The starting design is a 94-residue minibinder that lays its second and third helices against a largely helical face of the target, an ArnR1-like winged helix-turn-helix domain-containing protein from a marine sediment metagenome.

Target: MRDYLEHRSVENLVWHYQDALIRIKEGENATDLLPARVRRRLISLGIIRLGVGSPRSFVLTKKGREILAEETKDRIPGGPSPR

Starting design: PSPEGRRLIARARELLGELMAPVAGPAELGDEAWDLLHELVPVIVEAVAPEDRSSPGERKRLRQEVVSELFAAFDRRDPERLREIAERFLREVP

Here is the predicted structure of the unmutated complex.
């Protein structure tokens, strides 16, 4: 049951924070875009990770990019989007 | 609503009540309340769009709508809005 709940958490978080995740994919700073609790949960779920470089920034993982693409594949630009 | 719909409405209201009655301090409230919110979403979706009477695409779109509205109200710390949103969806239960 906990694993099932964590899976549901992944889809919901990716959908709700999709604009932030798209901007992180494009190189923007996750610290400015996501609350700390959300960042920790997304790291735990394998959606983002701390990248290499100086200063270090968060990047999307392969899993994160795949789930983001799946959750948003039918989205119309400018449609419903939590920010 | 059907007997299963009534059961799911009751479950959704139980979760909503737990979500709105904090059990610990603000940091712990955020974590436990967050988990309850994630548990509430699928209950509402199944109640409104039962798997045997809806397509996966319908359920995905509904889930996304439910998440968008509930999470926004939760982020604003607006319990009256959160309850209002949940009850609005529950009125659609067949």
């Amino acid at each position: 049951m906990r694993d099932y709940l964590e899976h549901r958490s992944v889809e919901n978080l990716v959908w709700h924070y999709q604009d932030a995740l798209i901007r992180i994919k494009e190189g923007e700073n996750a610290t400015d875009l996501l609350p700390a609790r959300v960042r920790r949960r997304l790291i735990s779920l394998g959606i983002i990770r701390l990248g290499v470089g100086s200063p270090r920034s968060f990047v999307l993982t392969k899993k994160g990019r795949e789930i983001l693409a799946e959750e948003t594949k039918d989205r119309i630009p400018g449609g419903p989007s939590p920010r | 609503p059907s007997p299963e719909g009534r059961r799911l409405i009751a479950r959704a209201r139980e979760l909503l009540g737990e979500l709105m009655a904090p059990v610990a301090g603000p940091a712990e409230l955020g974590d436990e309340a967050w988990d309850l919110l994630h548990e509430l979403v699928p209950v509402i979706v199944e109640a409104v769009a039962p798997e045997d009477r809806s397509s996966p695409g319908e359920r995905k779109r509904l889930r996304q709508e439910v998440v968008s509205e509930l999470f926004a109200a939760f982020d604003r710390r607006d319990p009256e809005r959160l309850r209002e949103i949940a009850e609005r969806f529950l009125r659609e239960v067949p």

Helix 2 of the binder runs past the target's Leu5, Arg8, Ser9, Asn12 and Leu13, with Asp31 and Asp35 forming salt bridges to target Arg37 and Arg41. Helix 3 meets the target's Glu11, Asn12, Trp15, His16, Glu70 and Glu71. Every structure and effect described here comes from computational prediction, with nothing measured.

The first trial is Gln64Phe, in binder helix 3. The glutamine packs against target Trp15, hydrogen bonds to it through the backbone, and bonds to both the side chain and backbone of target Glu71. Predicted affinity is far lower, and no reliable pose emerges. A phenyl ring cannot offer the amide's hydrogen bonds, which may be part of the cost.

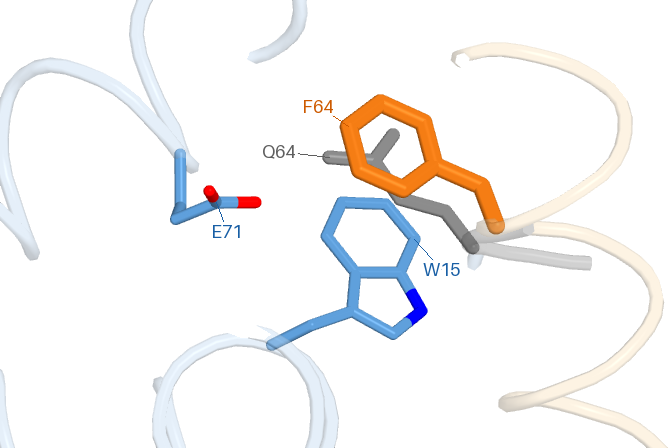
Gln64Phe beside target Trp15 and Glu71, with the old side chain gray, the new one orange and target residues blue. These views use one predicted model apiece and draw its polar contacts as dashes; a bond that most other predictions lack is treated as absent in the text.

Ser68Tyr replaces a helix 3 serine that hydrogen bonds to target Trp15. The result is a large predicted loss. The tyrosine lies against Ser81 and Pro82 in the target's tail instead, and binder His38 loses its bond to target Asn12. The ring is probably too long to serve Trp15 as the small hydroxyl does.

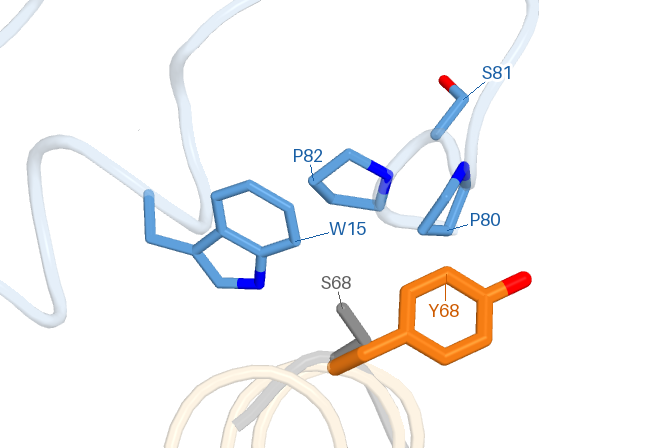
Ser68Tyr with target Trp15, Pro80, Ser81 and Pro82.

Phe71Ala removes a helix 3 ring that rests on target Asn12 and His16. It comes out behind in the prediction. Alanine keeps only the His16 contact; binder Val67 now also touches His16, while binder His38 leaves target Leu13. A methyl group seems to cover too little of this patch.

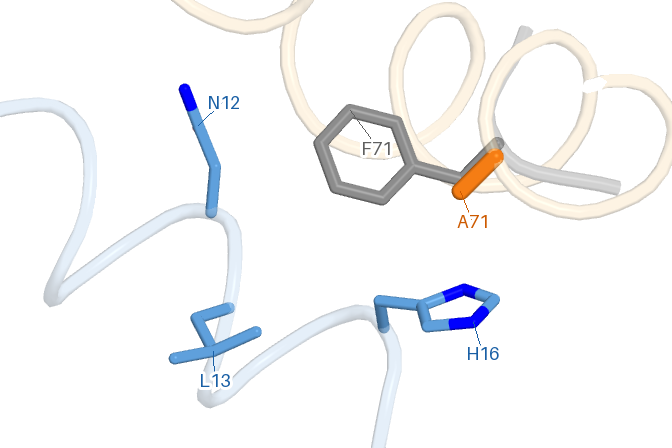
Phe71Ala with target Asn12, Leu13 and His16.

In helix 2, Trp34Gln exchanges an indole that packs against target Leu13 and Arg41. The change is predicted to boost binding and joins the working design. Glutamine only grazes the target's Leu13, Arg37 and Arg41, but binder Asp31 gains a salt bridge to Arg41. A slimmer, polar side chain may leave that arginine freer to pair with acids.

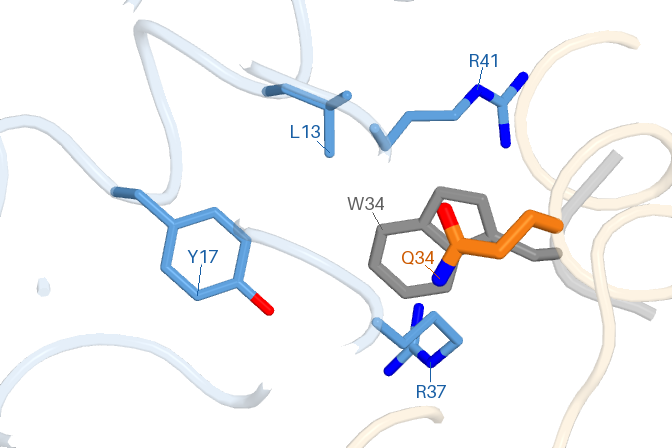
Trp34Gln with target Leu13, Tyr17, Arg37 and Arg41.

Ala72Ile enlarges a helix 3 residue that just brushes target His16 and Arg83. Predicted affinity is about the same, and alanine stays. Isoleucine still hardly reaches His16, suggesting a peripheral position, and the bridge from binder Asp31 to target Arg41 drops out.

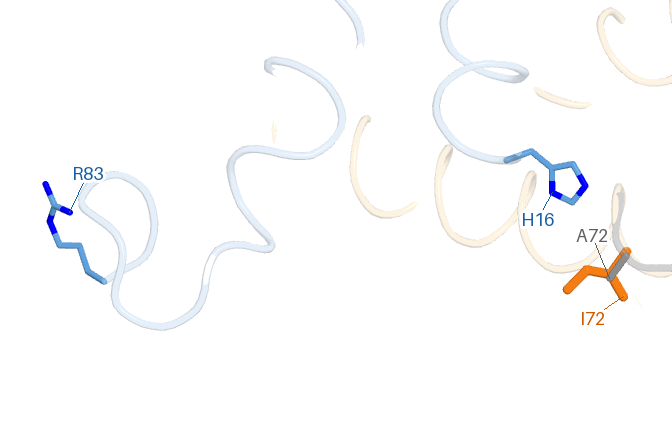
Ala72Ile with target His16 and Arg83.

Glu28Lys reverses the charge of a binder loop residue in faint contact with target Arg37 and Arg40. The prediction hardly moves, so glutamate is retained. Lysine makes no lasting contact, and the Asp31 bridge to target Arg41 again disappears. This loop is probably too far out for its charge to matter much.

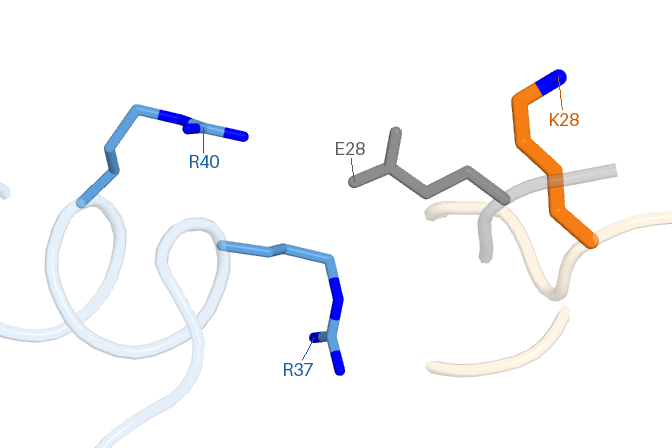
Glu28Lys with target Arg37 and Arg40.

Val67Ile adds one carbon to a helix 3 residue nestled against target Asn12 and Trp15. It comes out far behind in the prediction, with no dependable placement on the target. Such a cost for so modest a change suggests a tight fit.

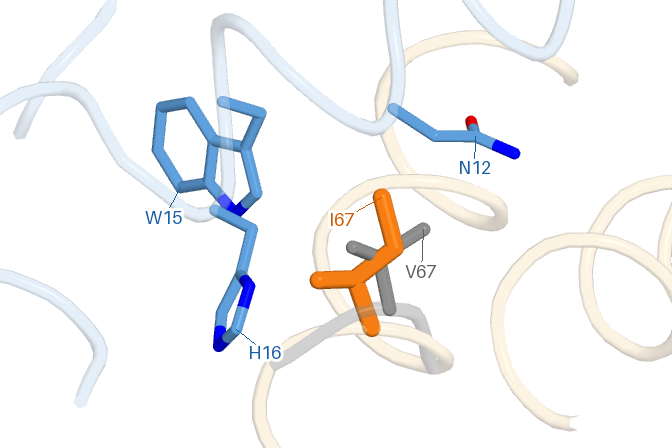
Val67Ile with target Asn12, Trp15 and His16.

Val67Gln puts a longer, polar side chain in that same spot against target Asn12 and Trp15. This is predicted to destabilize the complex severely, and the binding pose is again uncertain. Both replacements are larger than valine, so lack of room is a plausible shared cause.

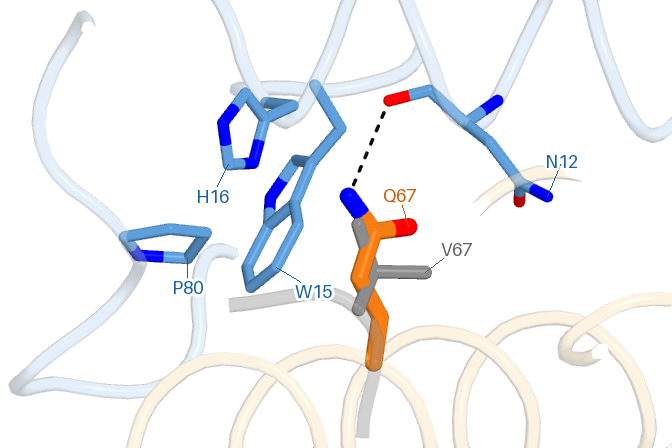
Val67Gln with target Asn12, Trp15, His16 and Pro80.

Gln64Arg brings a positive charge to the position that holds target Trp15 and Glu71. The predicted loss is large. Arginine keeps the Trp15 contacts and forms a salt bridge with Glu71, but binder Lys60 loses hold of target Glu70 and Glu71. Binder Arg63 stops packing on target Glu11, bonds to Asn12 and approaches the like-charged Arg8. The new bridge apparently comes at its neighbors' expense.

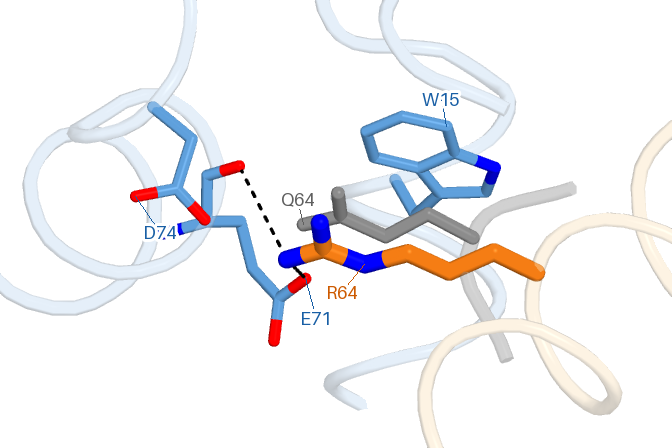
Gln64Arg with target Trp15, Glu71 and Asp74.

Arg63His alters the helix 3 arginine that lies along target Glu11 and forms salt bridges with both Glu11 and Glu71. Predicted affinity falls steeply, and no trustworthy pose is found. Histidine, shorter and mostly uncharged, is unlikely to span the two acids.

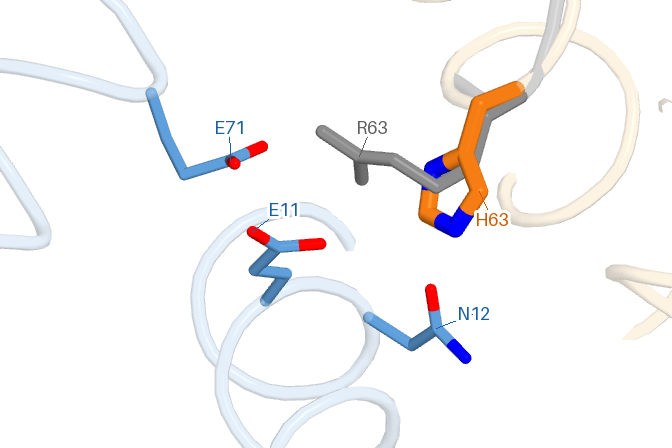
Arg63His laid onto the earlier design's pose, with target Glu11, Asn12 and Glu71.

Phe71Gly strips away the side chain covering target Asn12 and His16. The change is predicted to diminish binding greatly, leaving the binder's placement unresolved. Glycine offers no side-chain packing and may also loosen helix 3.

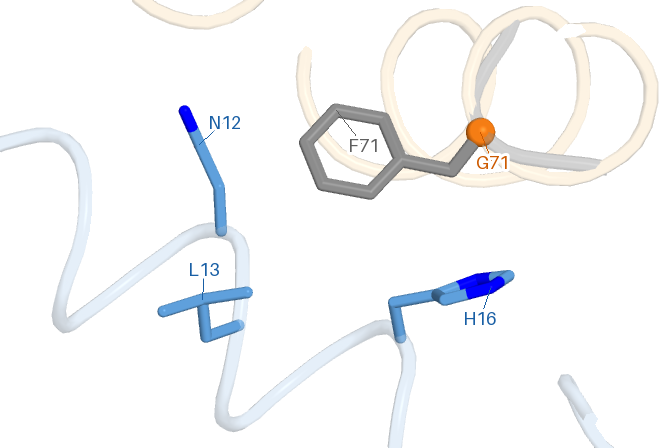
Phe71Gly laid onto the earlier design's pose, with target Asn12, Leu13 and His16.

Phe71Ile offers the target's Asn12 and His16 a branched aliphatic group in place of the ring. It brings a large predicted loss and no convincing pose. Since alanine costs less, hydrophobic bulk alone cannot be the requirement; the flat shape of phenylalanine probably matters.

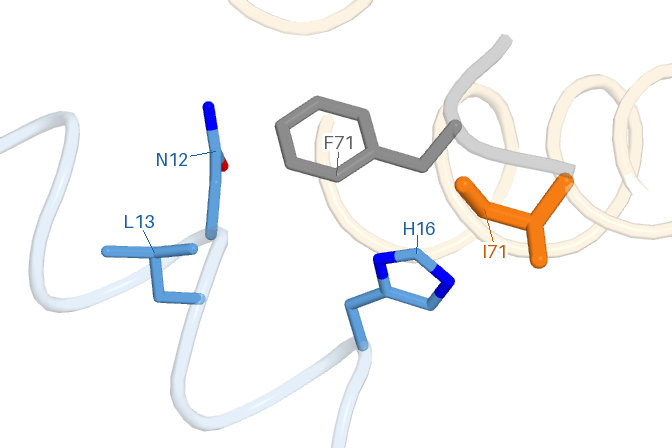
Phe71Ile with target Asn12, Leu13 and His16.

His38Asp changes a helix 2 residue that touches target Ser9, Asn12 and Leu13 and hydrogen bonds to Asn12. It comes out ahead in the prediction and is carried forward alongside Gln34. Aspartate bonds to both Ser9 and Asn12 and forms a salt bridge with target Arg41. Binder Asp31 adds a backbone bond to Arg41, Gln34 settles against that arginine, and binder Phe74 reaches target Arg37. A short carboxylate seems well matched to these hydrogen-bond donors and the nearby positive charge.

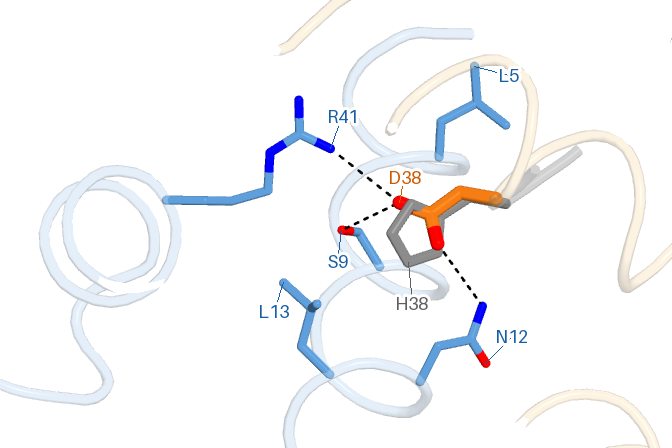
His38Asp with target Leu5, Ser9, Asn12, Leu13 and Arg41.

Gln64His tries a polar ring at the glutamine linking target Trp15 and Glu71. Predicted affinity is lower. Histidine preserves the Trp15 contacts and the bond to the Glu71 side chain, but misses the Glu71 backbone, and binder Asp31 loses its backbone bond to target Arg41. The stiffer ring may be unable to satisfy both parts of Glu71.

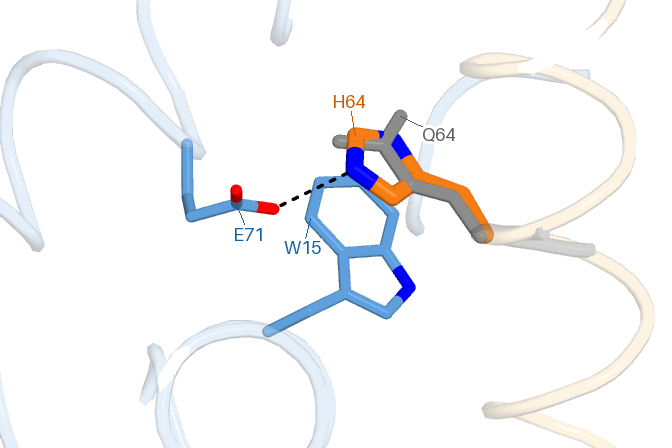
Gln64His with target Trp15 and Glu71.

Val67Ile is tried with Asp38 now present and the valine still seated on target Asn12 and Trp15. Once more the predicted loss is large and the pose unreliable. The apparent size limit persists despite the change in helix 2.

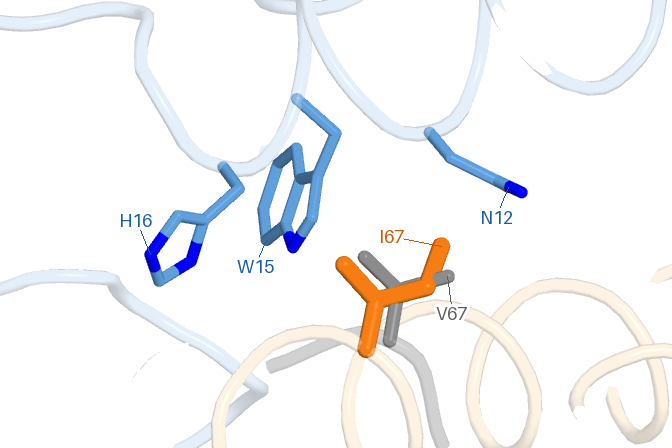
Val67Ile in the Asp38 background, with target Asn12, Trp15 and His16.

Pro42His replaces a helix 2 proline that sits against target Arg8. This is predicted to stabilize the complex, and the working design takes it on. Histidine keeps the packing and adds a hydrogen bond to Arg8, which also forms a salt bridge with binder Glu39, although the backbone bond from binder Asp31 to target Arg41 is lost. The gain likely reflects better polar partners for Arg8, and perhaps a more regular helix without proline.

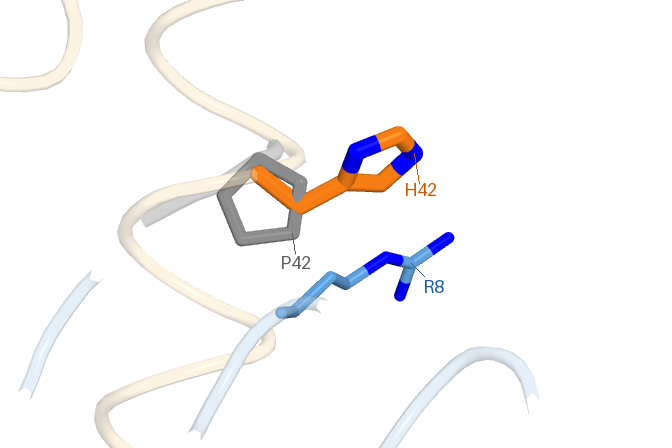
Pro42His with target Arg8.

Asp75Glu lengthens a helix 3 acid that by now hydrogen bonds to target His16 and Tyr17 and pairs with target Arg37. Predicted binding is essentially unchanged, and aspartate remains. Glutamate keeps Tyr17 and Arg37 while losing His16, suggesting that the His16 bond is dispensable.

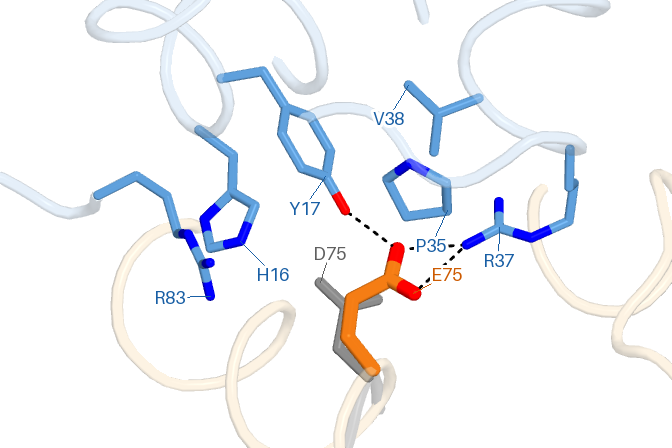
Asp75Glu with target His16, Tyr17, Pro35, Arg37, Val38 and Arg83.

Gln64Arg returns in the design carrying Asp38 and His42, where the glutamine still holds target Trp15 and Glu71. It comes out behind in the prediction. Arginine bridges to both Glu71 and Asp74 of the target, and binder Asp31 regains its backbone bond to Arg41, yet binder Lys60 again loses target Glu70 and Glu71. That recurring loss suggests the two basic residues compete for one site.

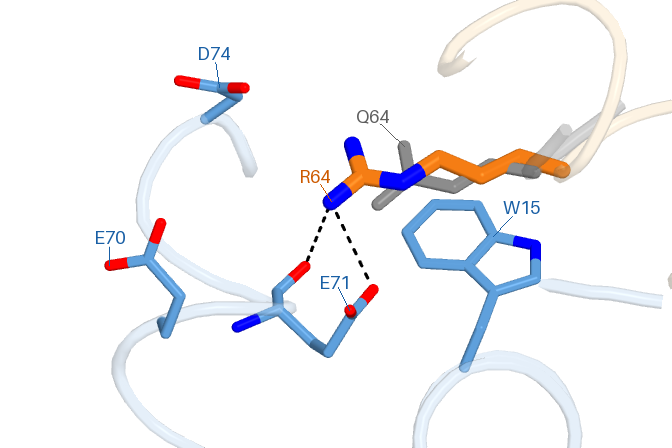
Gln64Arg with target Trp15, Glu70, Glu71 and Asp74.

Ala72Phe places a ring where the alanine only skims target His16. There is no clear predicted gain or loss, and the change is not kept. Phenylalanine leans on Arg83, the target's terminal residue, which may be too mobile to give useful support.

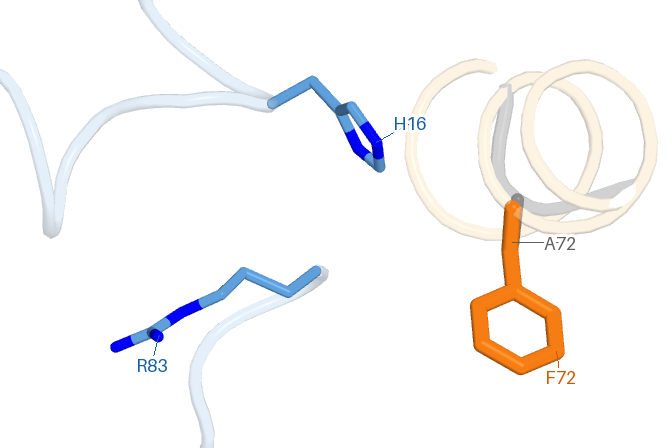
Ala72Phe with target His16 and Arg83.

The best design overall is Trp34Gln+His38Asp+Pro42His, with all three changes in helix 2. It comes out far ahead of the start in the prediction, and its interface is modelled with confidence.

Final design: PSPEGRRLIARARELLGELMAPVAGPAELGDEAQDLLDELVHVIVEAVAPEDRSSPGERKRLRQEVVSELFAAFDRRDPERLREIAERFLREVP

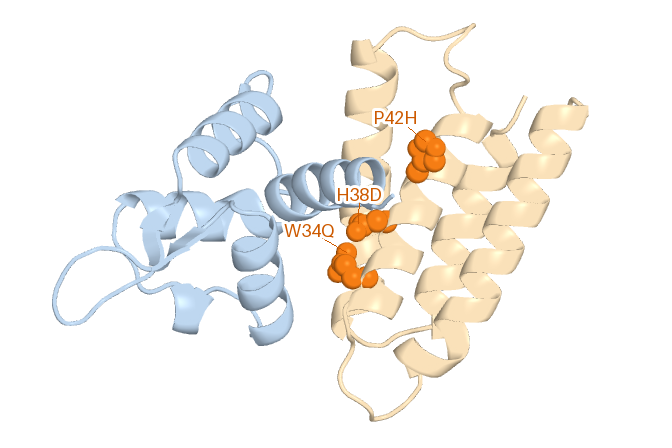
The final complex, with the target pale blue, the binder pale orange and side chains that differ from the start as orange spheres.

Along helix 2, the predictions favor polar and acidic side chains facing the target's arginines. Binder Asp31, Asp35 and Asp38 surround target Arg41, with Asp35 also reaching Arg2 and Asp38 bonding to Ser9 and Asn12. Gln34 is preferred to tryptophan beside target Arg37 and Arg41, while His42 and Glu39 engage target Arg8.

Along helix 3, they favor keeping the existing fit: Arg63 across target Glu11 and Glu71, Gln64 between Trp15 and Glu71 with room left for Lys60, compact Val67 and Ser68 at Trp15, and the Phe71 ring over Asn12, Leu13 and His16. Either acid serves at binder position 75, and the changes tried at 28 and 72 make little predicted difference. The changes to avoid are larger side chains at 64, 67 or 68, histidine at 63, and loss of the ring at 71.